Scientist: The target is a putative sterol carrier protein from Cytophagales, possibly just one domain of it.
Target sequence: MSLSTLTERMQTLVGDNSSLGATIKFVTDAGVVYVDATTTPPQVHNEDKEAECVVELSAEDAQKLLDGDLNPMSAFMMGKLKVKGNMGVAMKFMQIVS
Starting design, a 90-residue minibinder: SPEMVRAIRDEVEFYRLNFNWLQRQFRNNDLEVEEMLVIASNLKKPVEGLIEVAERERLIDPAIDELYRQAQELKREIEELQRKVEAKRN

The predicted pose of the binder on its target:
């Protein structure tokens, strides 16, 4: 899966919703998708900056998450994704994608 | 500190959310025994780490005492589920 496809899908998912109120980045084998939901509207880009929450997963699994084909809780418990940093941010994000 | 209390609370709630999902899969027979056991093990490991952190931090901030007990209870519930899943294996 291409980084640009993941970024577009993340932008669509987040839209104008800044309710996360935090920064979260997704580190994949295709690159980084960074979400800054501290701004209105949220900003999504590919710079590898520090974030309050870091989610590590494959680009394939990221695509499945965004397509609704992979449950984020299942992915975490199967070891398909790892969460670093602020767990509260991760929990809010999982609610957005489920 | 208030920040430490919140961080530990968020972790407890995060792991509880994941355990509730797994418990539903068990009740609904939605996952194979071996999948359930792998998932339960993968959830128990970070819960054990949280218990260690909470054990140290409760010495500094007694507000963490209840969260420490909640993490310990969650570990016991995961272990009980593991035993129930093991009992289904032929």
């Amino acid at each position: 899966m291409s980084l640009s496809t993941l970024t577009e899908r993340m932008q669509t998912l987040v839209g104008d919703n800044s309710s996360l109120g935090a920064t979260i980045k997704f580190v994949t084998d295709a690159g980084v998708v960074y979400v800054d939901a501290t701004t209105t509207p949220p900003q999504v880009h590919n710079e590898d900056k520090e974030a309050e929450c870091v989610v590590e997963l494959s680009a394939e699994d990221a695509q499945k998450l965004l397509d609704g084909d992979l449950n984020p809780m299942s992915a975490f418990m199967m070891g398909k994704l790892k969460v670093k940093g602020n767990m509260g941010v991760a929990m809010k994000f999982m609610q957005i994608v489920s | 500190s208030p920040e430490m209390v919140r961080a530990i609370r968020d972790e407890v709630e995060f792991y509880r959310l994941n355990f509730n999902w797994l418990q539903r899969q068990f009740r609904n027979n939605d996952l194979e025994v071996e999948e359930m056991l792998v998932i339960a093990s993968n959830l128990k490991k970070p819960v054990e780490g949280l218990i260690e952190v909470a054990e140290r931090e409760r010495l500094i901030d007694p507000a963490i005492d209840e969260l420490y007990r909640q993490a310990q209870e969650l570990k016991r519930e995961i272990e009980e589920l593991q035993r129930k899943v093991e009992a289904k294996r032929n």
What is the site like?

Colleague: It is a mostly helical patch, rich in methionine. The structures and binding effects we are discussing all come from computation, not measurement.

Scientist: Is the binder change D65→E tolerated without loss of affinity?

Colleague: Yes, predicted affinity is about unchanged. This lengthens an acidic side chain in helix 3, but neither version has a reliable placement on the target. We keep the starting design.

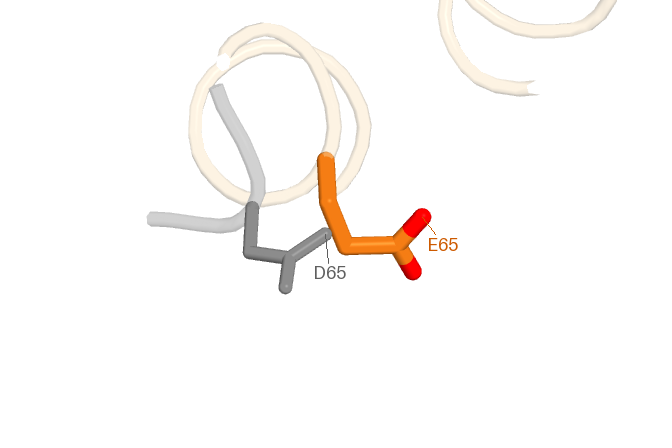
D65→E, with no target residue near enough to draw; close-ups show old side chains in gray, new ones in orange and target residues in blue. The close-ups each come from a single predicted structure, whose polar contacts are dashed; a bond that most other predictions lack is treated as absent in the text.

Scientist: Does Y15→F raise, lower or preserve binding?

Colleague: It lowers predicted binding. The ring in helix 1 loses its hydroxyl, but with neither design convincingly docked, contacts cannot say why that matters.

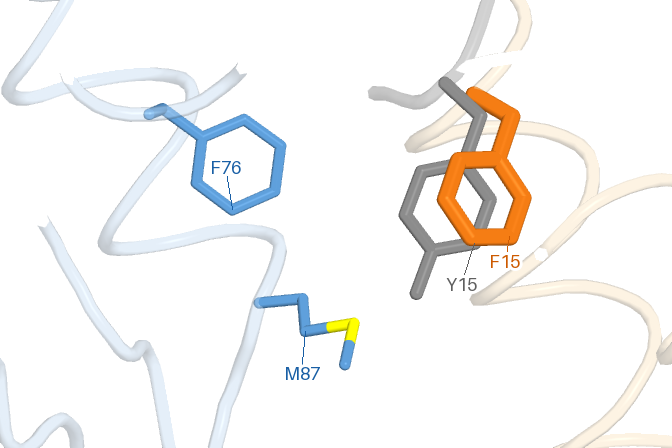
Y15→F with target F76 and M87.

Scientist: Does L17→M leave the target bound more firmly?

Colleague: Yes, far more firmly in the prediction. The binder now has a well-defined position, with its M17 in helix 1 against target M73, M91, M94 and Q95. Unbranched, flexible methionine probably fits among these side chains better than leucine. This becomes the best design so far.

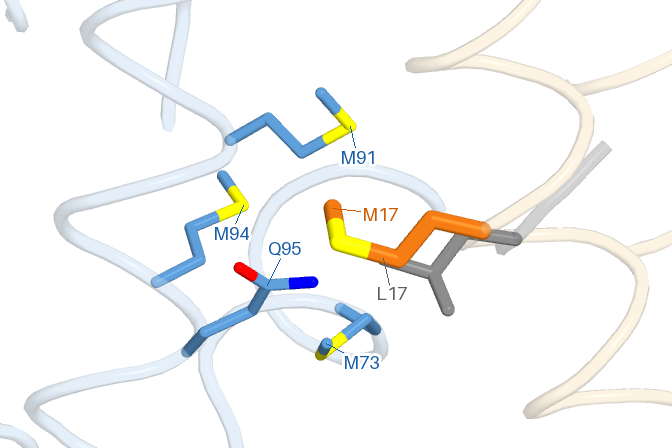
L17→M with target M73, M91, M94 and Q95.

Scientist: Do D10→M and Y15→V together reduce affinity?

Colleague: Yes, predicted affinity falls sharply, and the docking becomes uncertain. Binder D10 previously lies against target M87 and G88, and Y15 against target F76. Valine may be too short to replace the ring, but this variant cannot separate the changes.

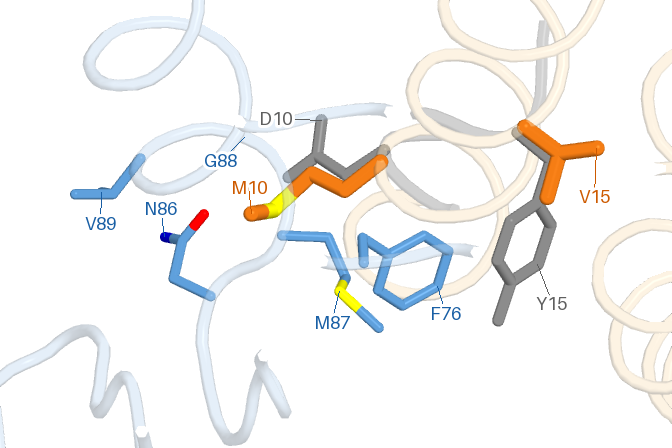
D10→M and Y15→V laid onto the earlier design's pose, with target F76, N86, M87, G88 and V89.

Scientist: Is P46→H tolerated?

Colleague: Yes, and predicted affinity improves greatly. The proline in helix 2 has no lasting contact with the target, whereas histidine reaches target F76. Ring-to-ring packing may help, as may removing a proline from a helix. We carry H46 forward.

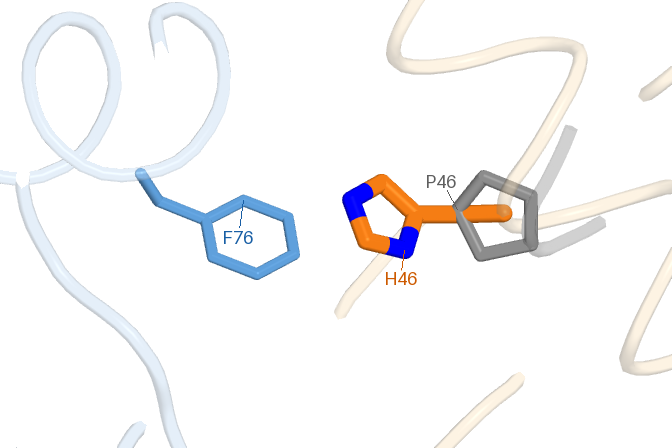
P46→H with target F76.

Scientist: Which way does N29→G move binding?

Colleague: Neither way, by prediction. This binder loop position makes no consistent target contact with either residue, so we keep N29.

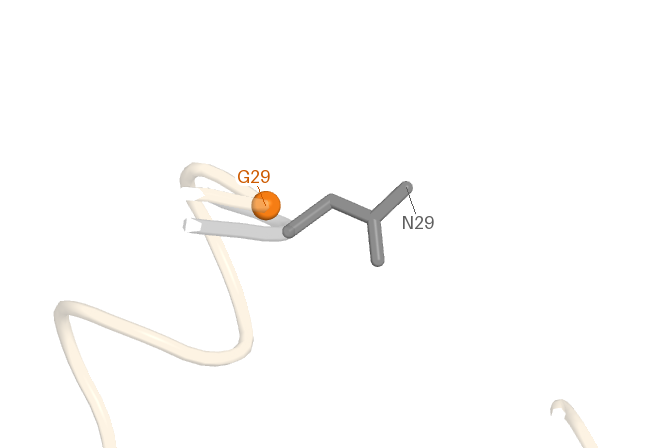
N29→G, with no target residue close enough to show.

Scientist: With E13→D and M17→H, is the target held more firmly than by the best design so far?

Colleague: No, it is expected to be held much less firmly. Binder E13 lies against target M91, and M17 against target M73, M91 and M94, but the variant has no dependable placement. A polar ring may suit that methionine cluster poorly, though shortening E13 could contribute.

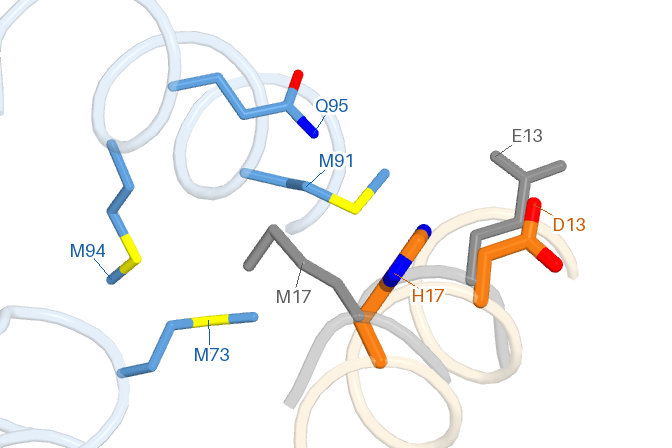
E13→D and M17→H with target M73, M91, M94 and Q95.

Scientist: Do D10→T and N18→Y cost affinity?

Colleague: Yes, a great deal in the model, and the binder's position again becomes unclear. Beforehand, binder D10 meets target M87 and G88, while N18 in helix 1 sits against target M73, F76 and M77. A large, rigid tyrosine may crowd that spot, but neither change is isolated.

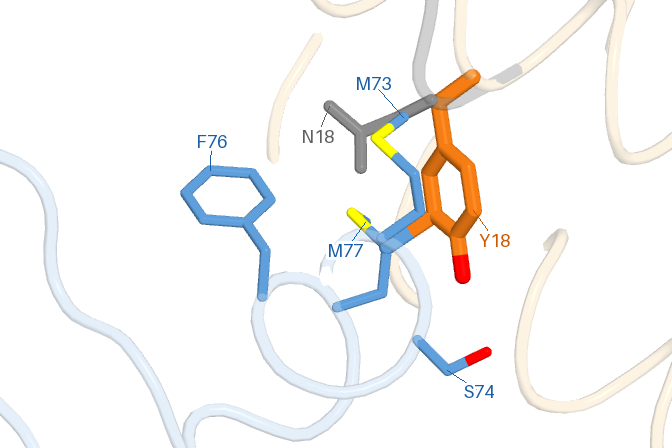
N18→Y with target M73, S74, F76 and M77.

Scientist: Can the binder take N18→V and I39→M without losing affinity?

Colleague: Yes, and computed affinity rises substantially. V18 keeps asparagine's neighbours, target M73, F76 and M77, but offers them a nonpolar surface. In helix 2, M39 retains isoleucine's contacts with target M77 and M78 and adds S74. Binder Y15, L22 and V38 also gain contacts with target M87, M77 and M78, respectively. A better hydrophobic fit is plausible, though the credit belongs to the pair. Both changes join the best design so far.

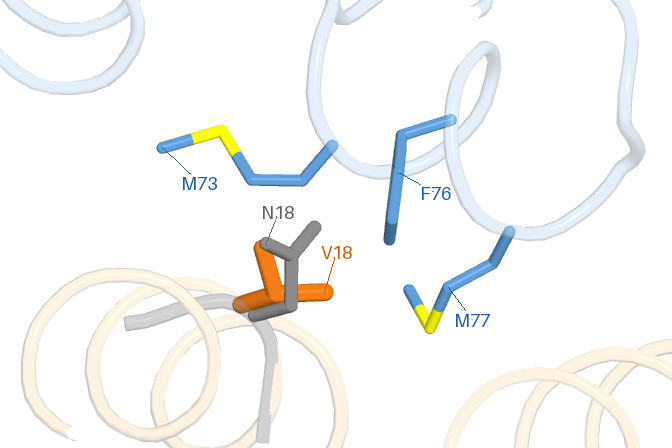
N18→V with target M73, F76 and M77.

Scientist: Do V18→M and L22→H raise, lower or preserve binding?

Colleague: They lower predicted binding severely. Binder M18 additionally reaches target M94, and H22 touches target M73 besides leucine's partner, M77. Meanwhile binder M17 loses target M94, and W21 loses target S74 and M77. The new contacts may come at their neighbours' expense, or histidine may be too polar here.

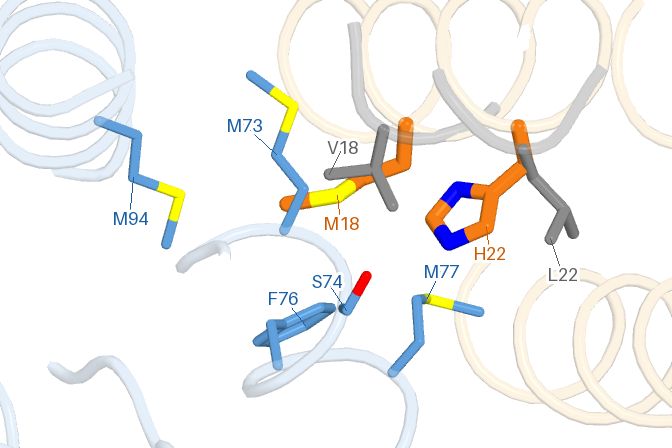
V18→M and L22→H with target M73, S74, F76, M77 and M94.

Scientist: I'm curious whether M39→L gives a firmer hold.

Colleague: No, the modelled hold is about as firm. Leucine keeps target M77 but gives up S74 and M78, and binder V38 also loses target M78. Those contacts appear dispensable. We stay with M39.

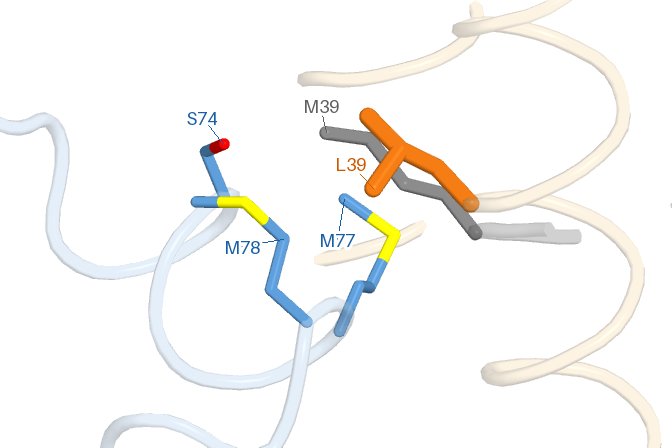
M39→L with target S74, M77 and M78.

Scientist: Do E13→R and L43→I reduce affinity?

Colleague: No, predicted affinity seems steady. Binder position 13 still touches target M91 despite the charge reversal, suggesting that the side chain's carbon stem makes the contact. Isoleucine, in helix 2, meets target M77 as leucine does, though binder V38 loses target M78. Neither change is adopted.

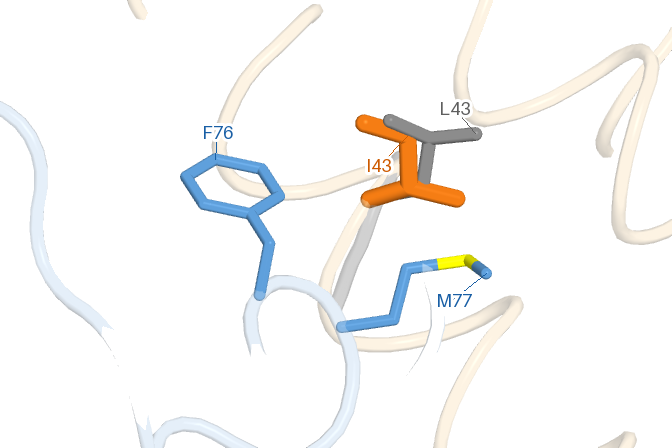
L43→I with target F76 and M77.

Scientist: Are L43→A and H46→Y tolerated?

Colleague: No, the model shows a loss of affinity. Tyrosine maintains histidine's contact with target F76, but alanine no longer reaches target M77, and binder V18 loses target M73. The reduced hydrophobic packing is a likely cause, although tyrosine may share responsibility.

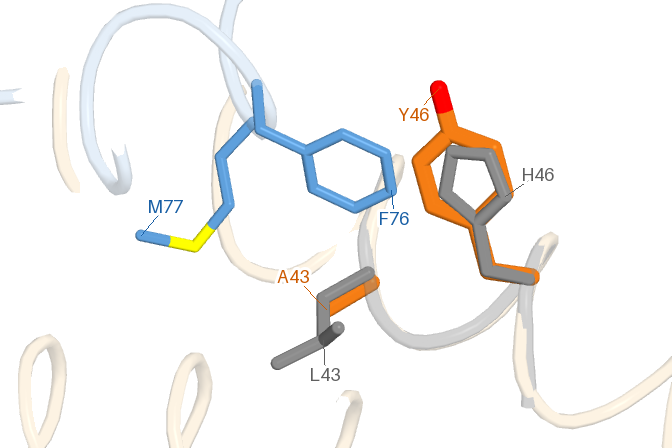
L43→A and H46→Y with target F76 and M77.

Scientist: What does W21→K do to binding?

Colleague: It roughly preserves it, by prediction. The tryptophan in helix 1 hydrogen-bonds to target N71 and lies against N71, M73, S74 and M77. Lysine only touches N71 and M73, and binder V38 and L43 lose target M78 and M77, respectively. A new hydrogen bond from binder Q25 to target S74 may compensate. We keep W21.

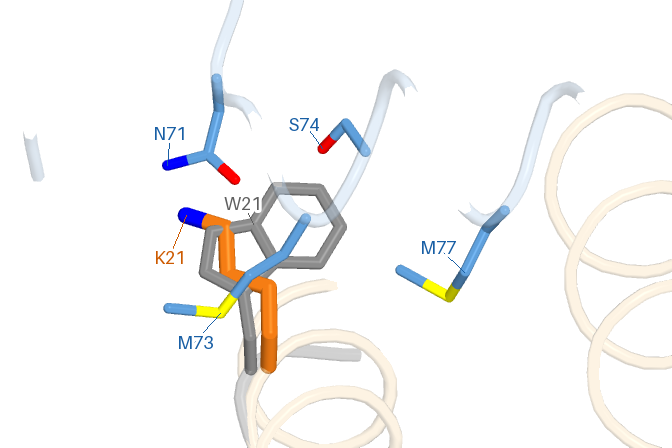
W21→K with target N71, M73, S74 and M77.

Scientist: Does D10→N bind the target more firmly?

Colleague: No, about as firmly in the model. Asparagine removes the charge, stays against target M87 and G88, and adds a hydrogen bond to target N86. That bond may merely replace one with water. D10 stays.

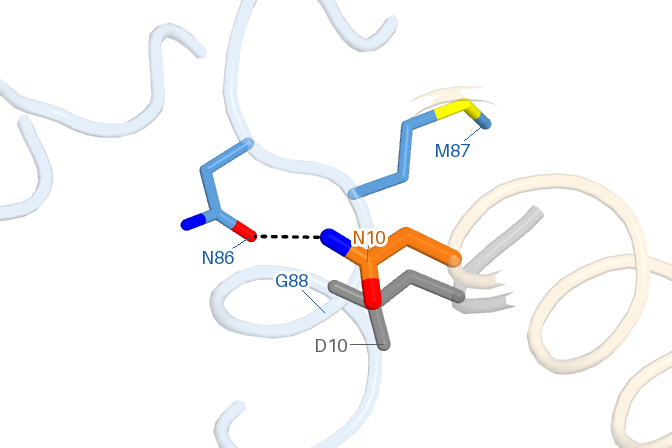
D10→N with target N86, M87 and G88.

Scientist: Does Y15→D reduce affinity?

Colleague: Yes, predicted affinity drops. Tyrosine covers target F76 and M87, whereas aspartate makes no sustained contact, and binder V38 loses target M78 too. A short, charged side chain is probably a poor partner for this nonpolar surface.

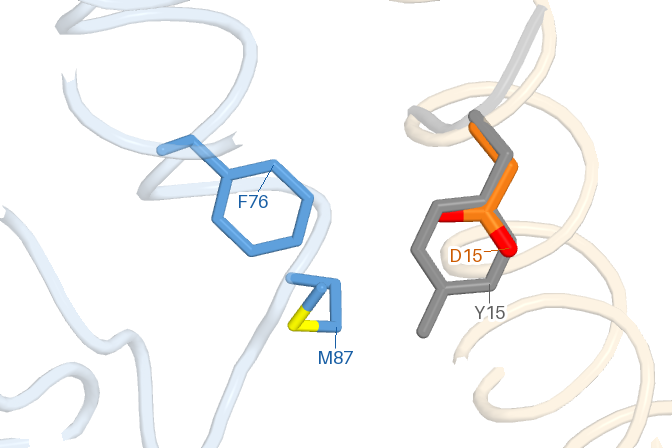
Y15→D with target F76 and M87.

Scientist: Are D10→M and V18→M tolerated together?

Colleague: Yes, with computed affinity about unchanged, so neither is adopted. Binder M10 keeps target G88 but loses M87, a contact binder Y15 also loses. M18 adds target M94 to valine's contacts. This points toward Y15→V and L22→H as the damaging changes in the earlier pairs, though the surrounding sequences differ.

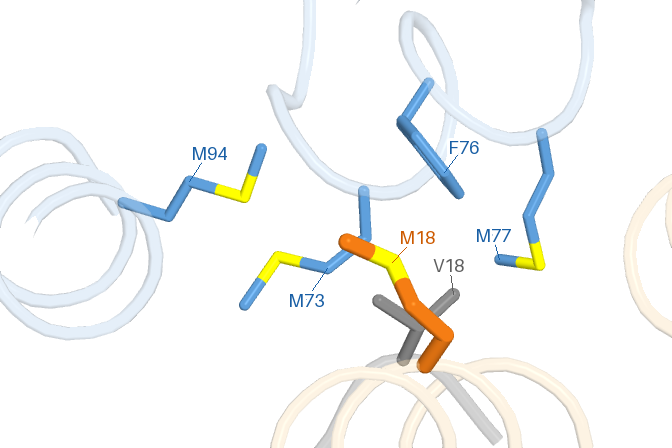
V18→M with target M73, F76, M77 and M94.

Scientist: Do M39→L and H46→F raise, lower or preserve binding?

Colleague: They are predicted to preserve it. Leucine again touches only target M77, and phenylalanine takes over histidine's contact with target F76. Binder E11 and Y15 lose target M87, and V38 loses target M78. Since M39→L alone is neutral, position 46 seems to accept another ring. The best design so far stands.

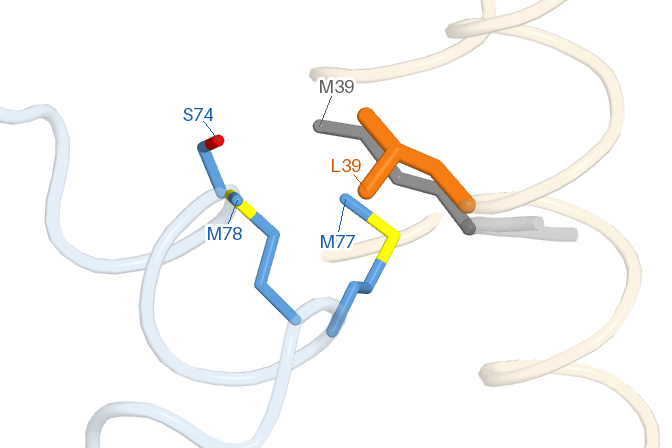
M39→L with target S74, M77 and M78.

Scientist: Does Y15→E leave the target more firmly bound?

Colleague: No, less firmly in the prediction. Where tyrosine rests against target F76 and M87, glutamate only grazes F76. Even this longer acid apparently cannot replace the ring's broad surface.

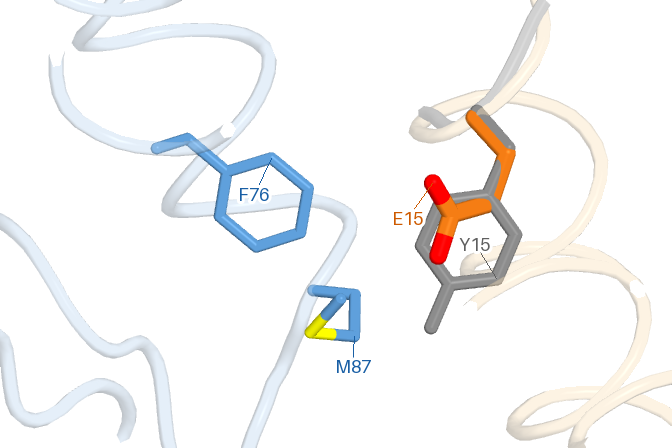
Y15→E with target F76 and M87.

Scientist: Which design is best overall?

Colleague: The one carrying L17→M, N18→V, I39→M and P46→H. It has a confidently modelled interface and is predicted to bind far better than the start.
Final sequence: SPEMVRAIRDEVEFYRMVFNWLQRQFRNNDLEVEEMLVMASNLKKHVEGLIEVAERERLIDPAIDELYRQAQELKREIEELQRKVEAKRN

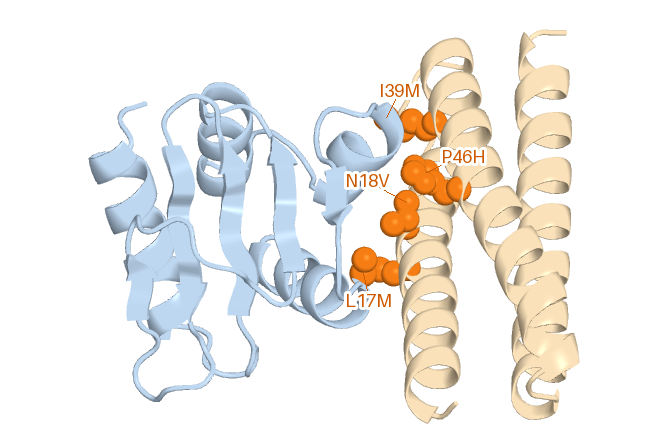
The final complex, with the target pale blue, the binder pale orange and side chains that differ from the start as orange spheres.

Scientist: So what does this target want from a binder?

Colleague: The predictions favor nonpolar packing against its methionines and F76. In binder helix 1, that means flexible methionine at 17, valine or methionine at 18, leucine at 22, and tyrosine at 15, where even phenylalanine fares worse in the starting design. Binder F14 lies against target F76, M87, A90, M91 and M94, but is never varied.

In helix 2, they favor methionine or leucine at 39, leucine or isoleucine at 43, and a histidine or phenylalanine ring at 46. Binder N42, also untested, hydrogen-bonds to the backbone of target M77. Positions 10, 13 and 21 allow some latitude.

They argue against acids at 15 and proline at 46. With less certainty, because these changes come in pairs, they also disfavor valine at 15, histidine at 17 or 22, tyrosine at 18 and alanine at 43.